# Reading the binding surface of a DUF192 protein through substitutions in a minibinder

An arginine projects from a loop of the target, the DUF192 domain-containing protein of Alloalcanivorax marinus, placing a positive charge directly ahead of a short run of nonpolar residues. It belongs to the site occupied by the 84-residue minibinder examined here. All structures and binding outcomes that follow are computed predictions, and none has been measured.

Target sequence: MGDPQRPVRVEVASTPEQRARGLMERDRLAADAGMLFRFDPPAPAEQGFYMYRTRIPLDIAFLDADGRILDIQTMTPCDSRVAVLCRVYRPGQGYHQALEVNAGYFQRHGIRPGDRVHPARGDTCR

Starting binder: LKIFVKKFKNGELFVKMIDDEGFVAEVYLKKSEVKKLMKKYGIKSVEEFTEEKIKEIFREHFEEHKLINAEIPEYEIEEIEIEK

Co-folded model of the target and the binder:
Amino acid sequence: MGDPQRPVRVEVASTPEQRARGLMERDRLAADAGMLFRFDPPAPAEQGFYMYRTRIPLDIAFLDADGRILDIQTMTPCDSRVAVLCRVYRPGQGYHQALEVNAGYFQRHGIRPGDRVHPARGDTCR
Amino acid sequence: LKIFVKKFKNGELFVKMIDDEGFVAEVYLKKSEVKKLMKKYGIKSVEEFTEEKIKEIFREHFEEHKLINAEIPEYEIEEIEIEK
């Protein structure tokens, strides 16, 4: 059973430099932290993610323009020092965003394809 | 993009790439890595590692390498929620 939704604090990767570096060289990622990748124009189906120079295992959710989860995969650090030999993880279709969190996060919280990622709502009722 | 390829008798490969701005990337591929690369790209002999083939294989990673080695970017923080 997943818990009620808690906010996830994300670093936002919007520029080519931000997306290329991603979570490389990080030794830790806090339990409710992640990175949200934004692609404009959207990423084509051939474009994927790899774990080159990434030290921690991650879950990735590929998202459409509305933040709907298209696909979830668990990624492990690449053993190769040669980037072209790292496994490439692809959702099998184009996507507008991707969310990386610690491996196991989506299963632990009962999150599945079809669920929707959106900005946390402000405290407008308080 | 200028490409230099050296093929060693032991099955190893050295690749050096230099762009018009002078950025340099070098990679030394062990025999096992060359074999993996050959399998991934359908290459049947080491002689097929021409400069054009190397460009085909490595161009996107060369461009990404330049981005990774640029100034470390800063990231804005946002909060998100996931709704079922």

That arginine, target Arg81, pairs with binder Glu33, while target Val82 to Leu85 meet the binder's third strand and both helices. The second helix also reaches target Tyr50 and Ala20. A loop then leads into the binder's fourth strand, which forms backbone hydrogen bonds with target strands around Val10 and His118. Each step alters the baseline, the best design so far, and only improvements are carried forward.

## Glu33 to Lys

As for Glu33 to Lys, the binder ends up with worse predicted binding. This first-helix position still touches target Leu85 but loses its salt bridge to target Arg81, and the backbone hydrogen bond from binder Tyr28 to that arginine also disappears. Replacing a complementary charge with a like one is the probable cause.

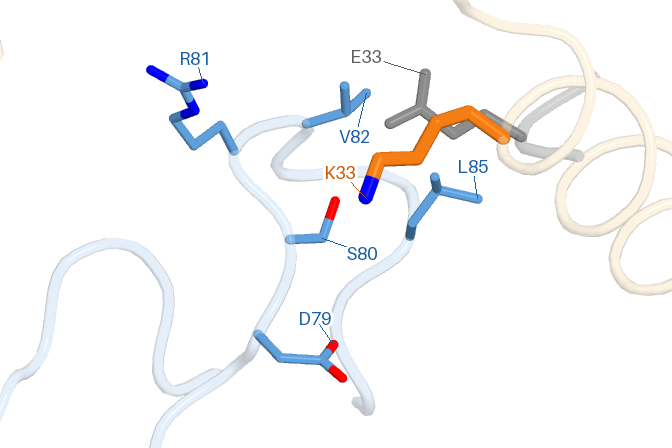
Glu33 to Lys, with the old side chain in gray, the new one in orange, and target residues including Arg81 and Leu85 in blue. Each close-up shows one of several predicted models, with close polar atoms joined by dashes; the description keeps to bonds found in a majority of the models.

## Ile68 to Leu

Carrying Ile68 to Leu, the modelled complex appears more stable than the baseline. This second-helix residue keeps its contacts with target Ala20 and Met24, and adds both packing and a backbone hydrogen bond to target Arg21, which binder Ile72 releases. Leucine branches farther from the backbone, which may suit both the helix and this surface. Leu68 joins the baseline.

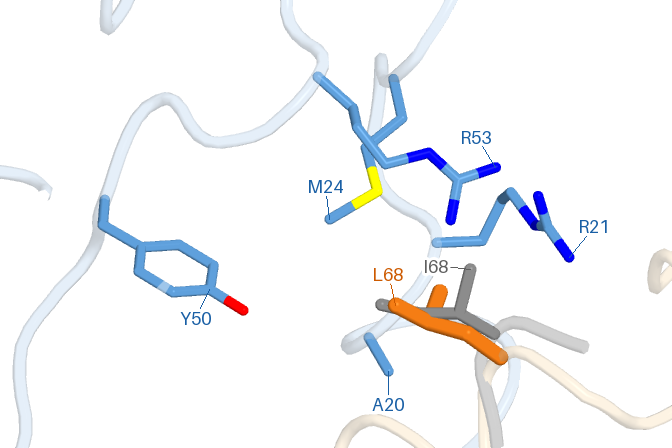
Ile68 to Leu, with target Ala20, Arg21 and Met24.

## Leu67 to Tyr and Glu74 to Gln

The predicted affinity conferred by Leu67 to Tyr and Glu74 to Gln trails that of the baseline. In the second helix, tyrosine meets target Pro16, Glu17 and Ala20 just as leucine does. In the loop, glutamine preserves the backbone hydrogen bond to target Gln18. These unchanged contacts do not explain the decline.

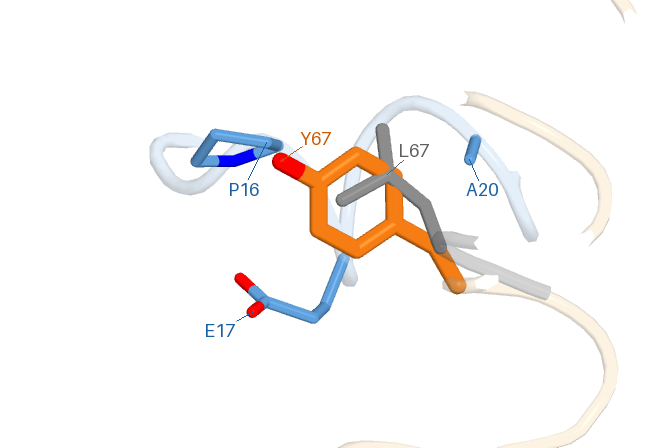
Leu67 to Tyr, with target Pro16, Glu17 and Ala20.

## Ile77 to Leu and Ile80 to Val

After Ile77 to Leu and Ile80 to Val, the binder is expected to hold the target about as tightly as the baseline does. Both lie in the fourth strand, where position 77 still rests against target Glu11. The shorter Val80 stops packing against target Val8 and Leu99 but retains target Val10, Val117 and His118 and its backbone pairing, which may be enough.

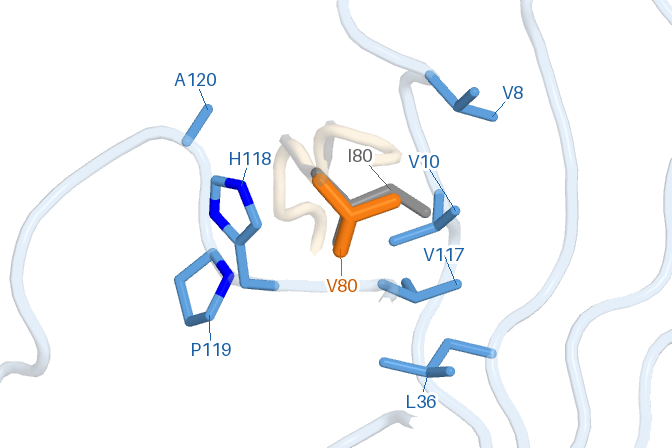
Ile80 to Val, with target Val8, Val10, Val117 and His118.

## Glu33 to Asp and Glu83 to Asn

The variant with Glu33 to Asp and Glu83 to Asn is predicted to bind about as well as the baseline. Aspartate keeps the salt bridge to target Arg81, suggesting that charge matters more than length here. In the fourth strand, Asn83 trades a salt bridge with target Arg116 for hydrogen bonds to target Gln5 and His118, with its backbone pairing intact.

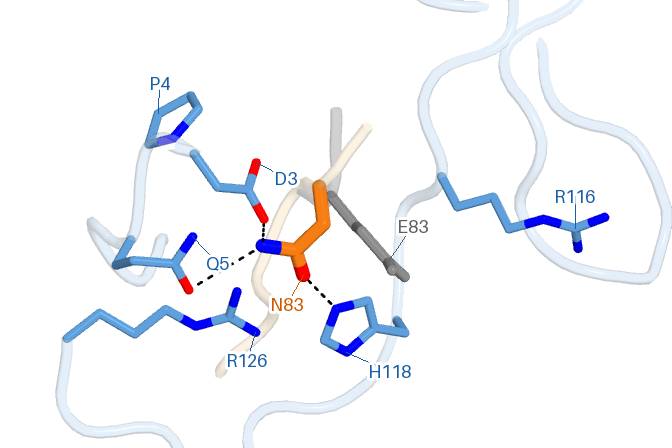
Glu83 to Asn, with target Gln5, Arg116 and His118.

## Glu64 to Lys and Glu76 to Asp

With Glu64 to Lys and Glu76 to Asp, predicted binding ends up far worse. In the second helix, Glu64 hydrogen-bonds to target Tyr50 and lies against it and target Ala20, whereas lysine only grazes them. Asp76, in the loop, keeps its backbone bond to target Val12. Leaving the tyrosine without its polar partner is a plausible cause, although neither substitution is tested alone.

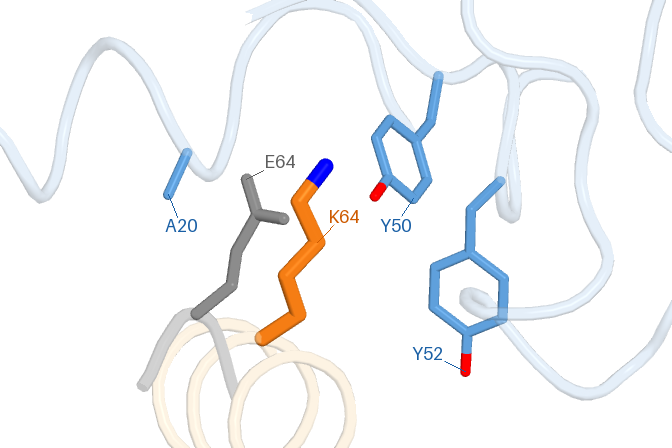
Glu64 to Lys, with target Ala20, Tyr50 and Tyr52.

## Leu29 to Lys and Ile57 to Val

Carrying Leu29 to Lys and Ile57 to Val, the computed complex appears far less stable than the baseline. Position 29, in the third strand, loses target Val82, and position 57, in the second helix, loses target Val84. Binder Lys36 and Leu37 also leave target Leu85. Together, an added charge and a shortened side chain seem to loosen the whole nonpolar patch.

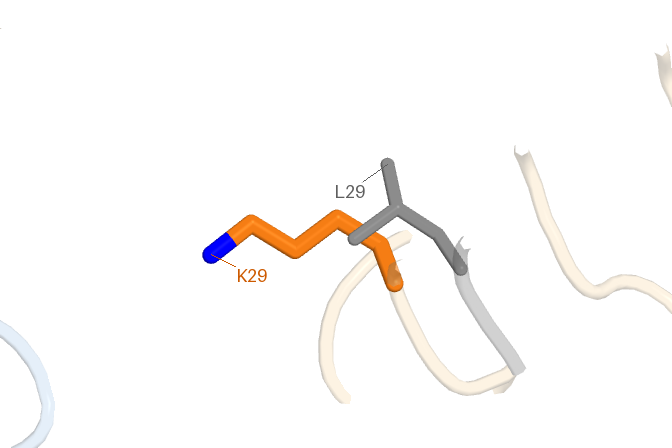
Leu29 to Lys, with the old binder laid onto the new pose and no target residue near enough to be drawn.

## Leu37 to Ile and Ile57 to Arg

The modelled affinity conferred by Leu37 to Ile and Ile57 to Arg falls far below that of the baseline. Ile37, in the first helix, preserves contact with target Val84 and Leu85, but Arg57 scarcely reaches the Val84 that isoleucine packs against. A charged group probably suits this nonpolar surface poorly, though the new branching at position 37 may contribute.

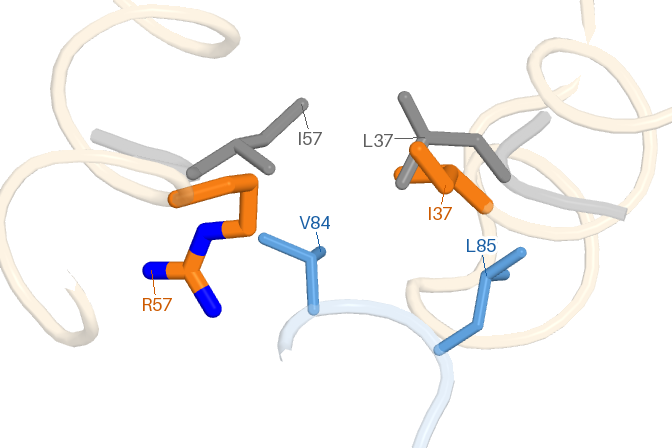
Leu37 to Ile and Ile57 to Arg, with target Val84 and Leu85.

## Glu81 to Ile

After Glu81 to Ile, the binder's predicted hold is about as tight as the baseline's. This fourth-strand residue keeps its backbone bond to target His118 and its packing against target Pro7, His118 and Ala120, while adding target Gln5. Its charge appears dispensable, perhaps because the backbone does most of the work.

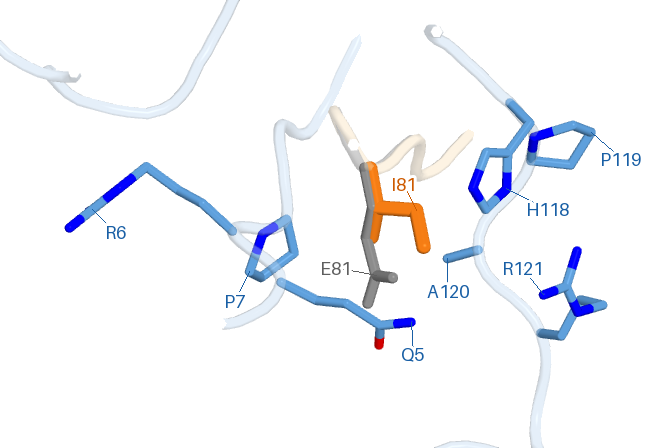
Binder Glu81 to Ile, with target Gln5, Pro7, His118 and Ala120.

## Val27 to Ile and Ile77 to Glu

The variant with Val27 to Ile and Ile77 to Glu is predicted to bind better. In the third strand, the larger Ile27 settles against target Val82, which valine only brushes. Glu77 largely gives up the packing against target Glu11. Fuller coverage of the valine could explain the gain, but the two effects cannot be separated. Both substitutions enter the baseline.

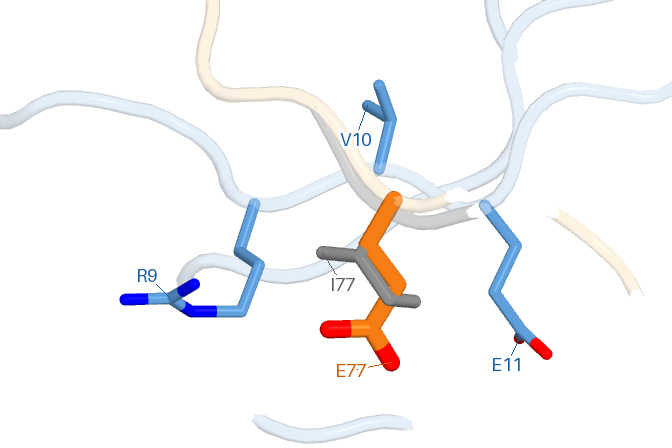
Ile77 to Glu, with target Arg9, Val10 and Glu11.

## Leu67 to Glu and Ile80 to Val

As for Leu67 to Glu with Ile80 to Val, modelled binding ends up far worse. Glu67 retains target Pro16 but loses target Glu17 and Ala20, while Val80 again stops packing against target Val8 and Leu99. Because Val80 is tolerated in its earlier pairing, suspicion falls on Glu67, which brings an acid to a nonpolar contact beside a target glutamate.

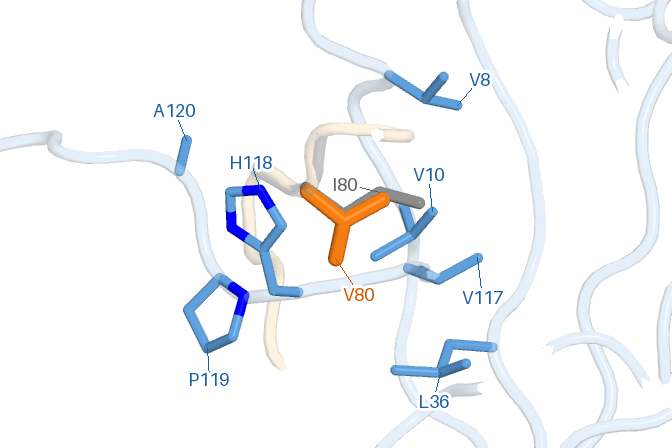
Ile80 to Val, among target Val8, Val10, Leu36 and Val117.

## Pro73 to Arg

Carrying Pro73 to Arg, the predicted complex appears less stable than the baseline. The loop proline lies against target Gln18 and forms a backbone hydrogen bond with it, whereas arginine makes only glancing contact. Proline restricts the backbone, so it may hold the loop in a shape that fits this glutamine.

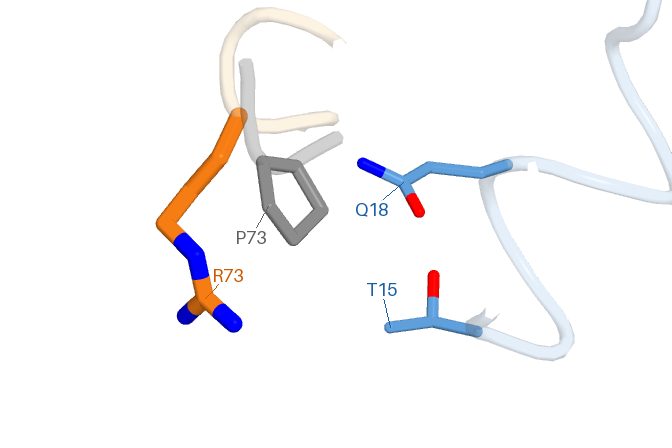
Pro73 to Arg, with target Thr15 and Gln18.

## Leu29 to Met and Glu64 to Trp

The computed affinity conferred by Leu29 to Met and Glu64 to Trp trails that of the baseline. Met29 keeps target Val82. Trp64 leaves target Tyr50 for target Ala20, Met24, Tyr52 and Ala83, hydrogen-bonding to the backbone of Ala20. Meanwhile, binder Ile27 and Ile57 lose target Val82 and Val84, respectively. The new ring's contacts apparently do not offset these losses.

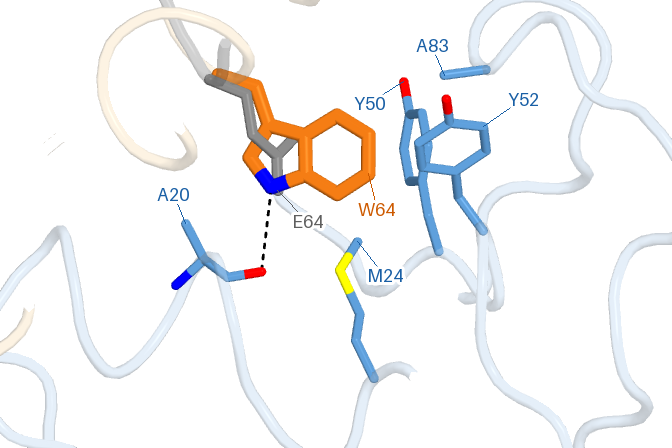
Glu64 to Trp, with target Ala20, Met24, Tyr50, Tyr52 and Ala83.

## His61 to Gln and Glu64 to Val

After His61 to Gln and Glu64 to Val, the binder is predicted to hold the target more tightly than the baseline does. Val64 hardly touches target Tyr50, but Gln61, a helical turn away, takes over the hydrogen bond and packing. Position 61 keeps target Ala83, although it and binder Ile57 both lose target Val84. This suggests that the tyrosine's partner can come from either position. Both substitutions pass into the baseline.

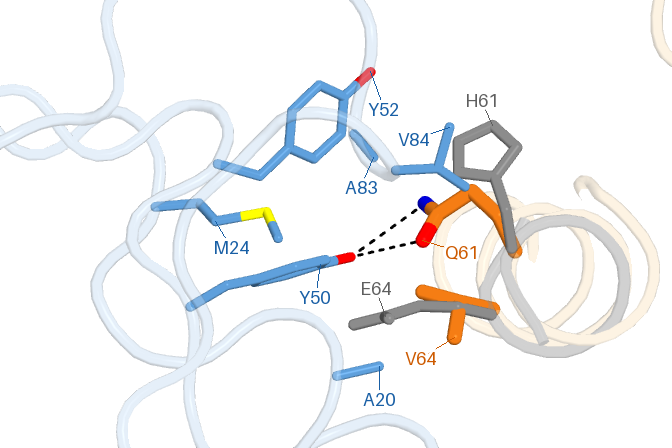
His61 to Gln and Glu64 to Val, with target Tyr50, Ala83 and Val84.

## Tyr28 to Phe and Leu29 to Arg

The variant with Tyr28 to Phe and Leu29 to Arg is expected to bind worse. Phe28, in the third strand, keeps the backbone hydrogen bond to target Arg81, which needs no hydroxyl. Arg29 still meets target Val82 but brings a positive charge near Arg81, and binder Ile27 loses its contact with the valine. Charge repulsion is a likely contributor.

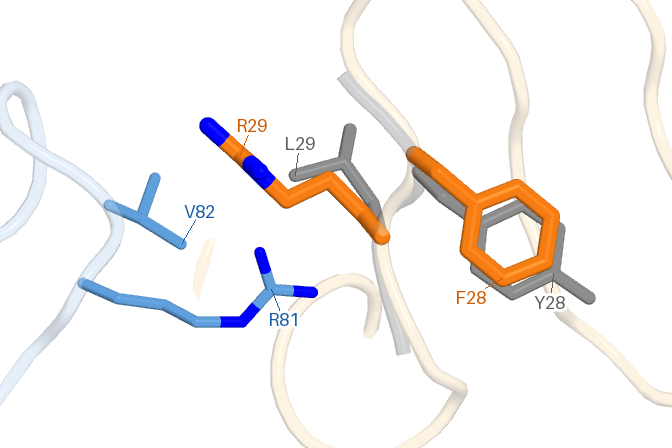
Tyr28 to Phe and Leu29 to Arg, with target Arg81 and Val82.

## Ala25 to Phe and Glu81 to Ile

With Ala25 to Phe and Glu81 to Ile, predicted binding ends up about the same. Position 25, in the third strand, makes no lasting target contact with either side chain. Ile81 keeps its backbone pairing and adds target Gln5 and Pro7. Target Val82 exchanges binder Ile27 and Leu29 for binder Phe58, perhaps an even trade. Neither substitution is kept.

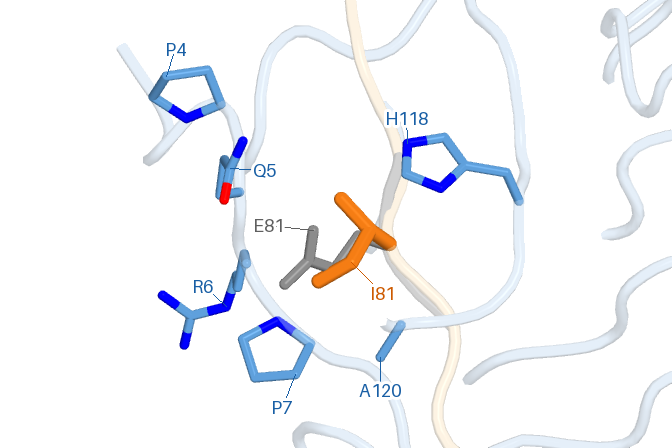
Binder Glu81 to Ile, beside target Gln5, Pro7, His118 and Ala120.

## The resulting design

The best design carries Val27 to Ile, His61 to Gln, Glu64 to Val, Ile68 to Leu and Ile77 to Glu. It is predicted to bind far better than the starting binder, and its interface is modelled with confidence.

Final binder: LKIFVKKFKNGELFVKMIDDEGFVAEIYLKKSEVKKLMKKYGIKSVEEFTEEKIKEIFREQFEVHKLLNAEIPEYEEEEIEIEK

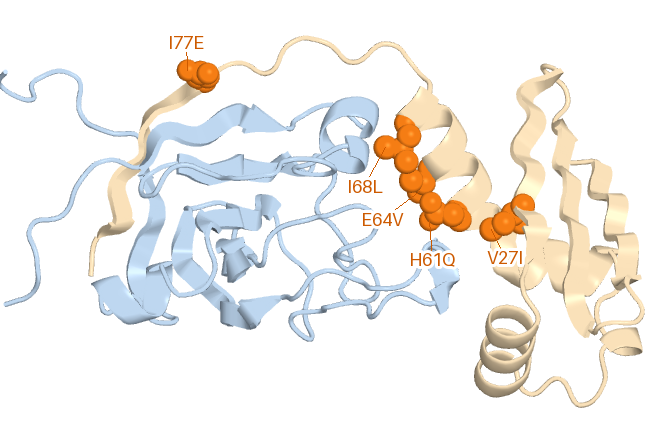
The whole final complex, with the target in pale blue, the binder in pale orange and the side chains that differ from the start as orange spheres.

## What the target wants from a binder

Around target Arg81, the predictions favor an acid at binder position 33 and nonpolar side chains at 27, 29, 37 and 58 to cover target Val82, Val84 and Leu85. Isoleucine remains the safest choice at 57, even without a direct contact in the final model. Target Tyr50 appears to want a hydrogen-bonding partner, supplied by binder Gln61 or Glu64. Against the target helix around Ala20, the preferred binder residues are Leu67, Leu68 and Pro73.

The fourth strand pairs through its backbone, with binder Ile80 and Ile82 providing nonpolar packing, and appears tolerant at positions 77, 81 and 83. The predictions argue against lysine at 33 and arginine at 73. Less certainly, since the evidence comes from paired substitutions, they disfavor positive charge at 29, 57 and 64, an acid at 67, and bulky aromatic rings at 64 and 67.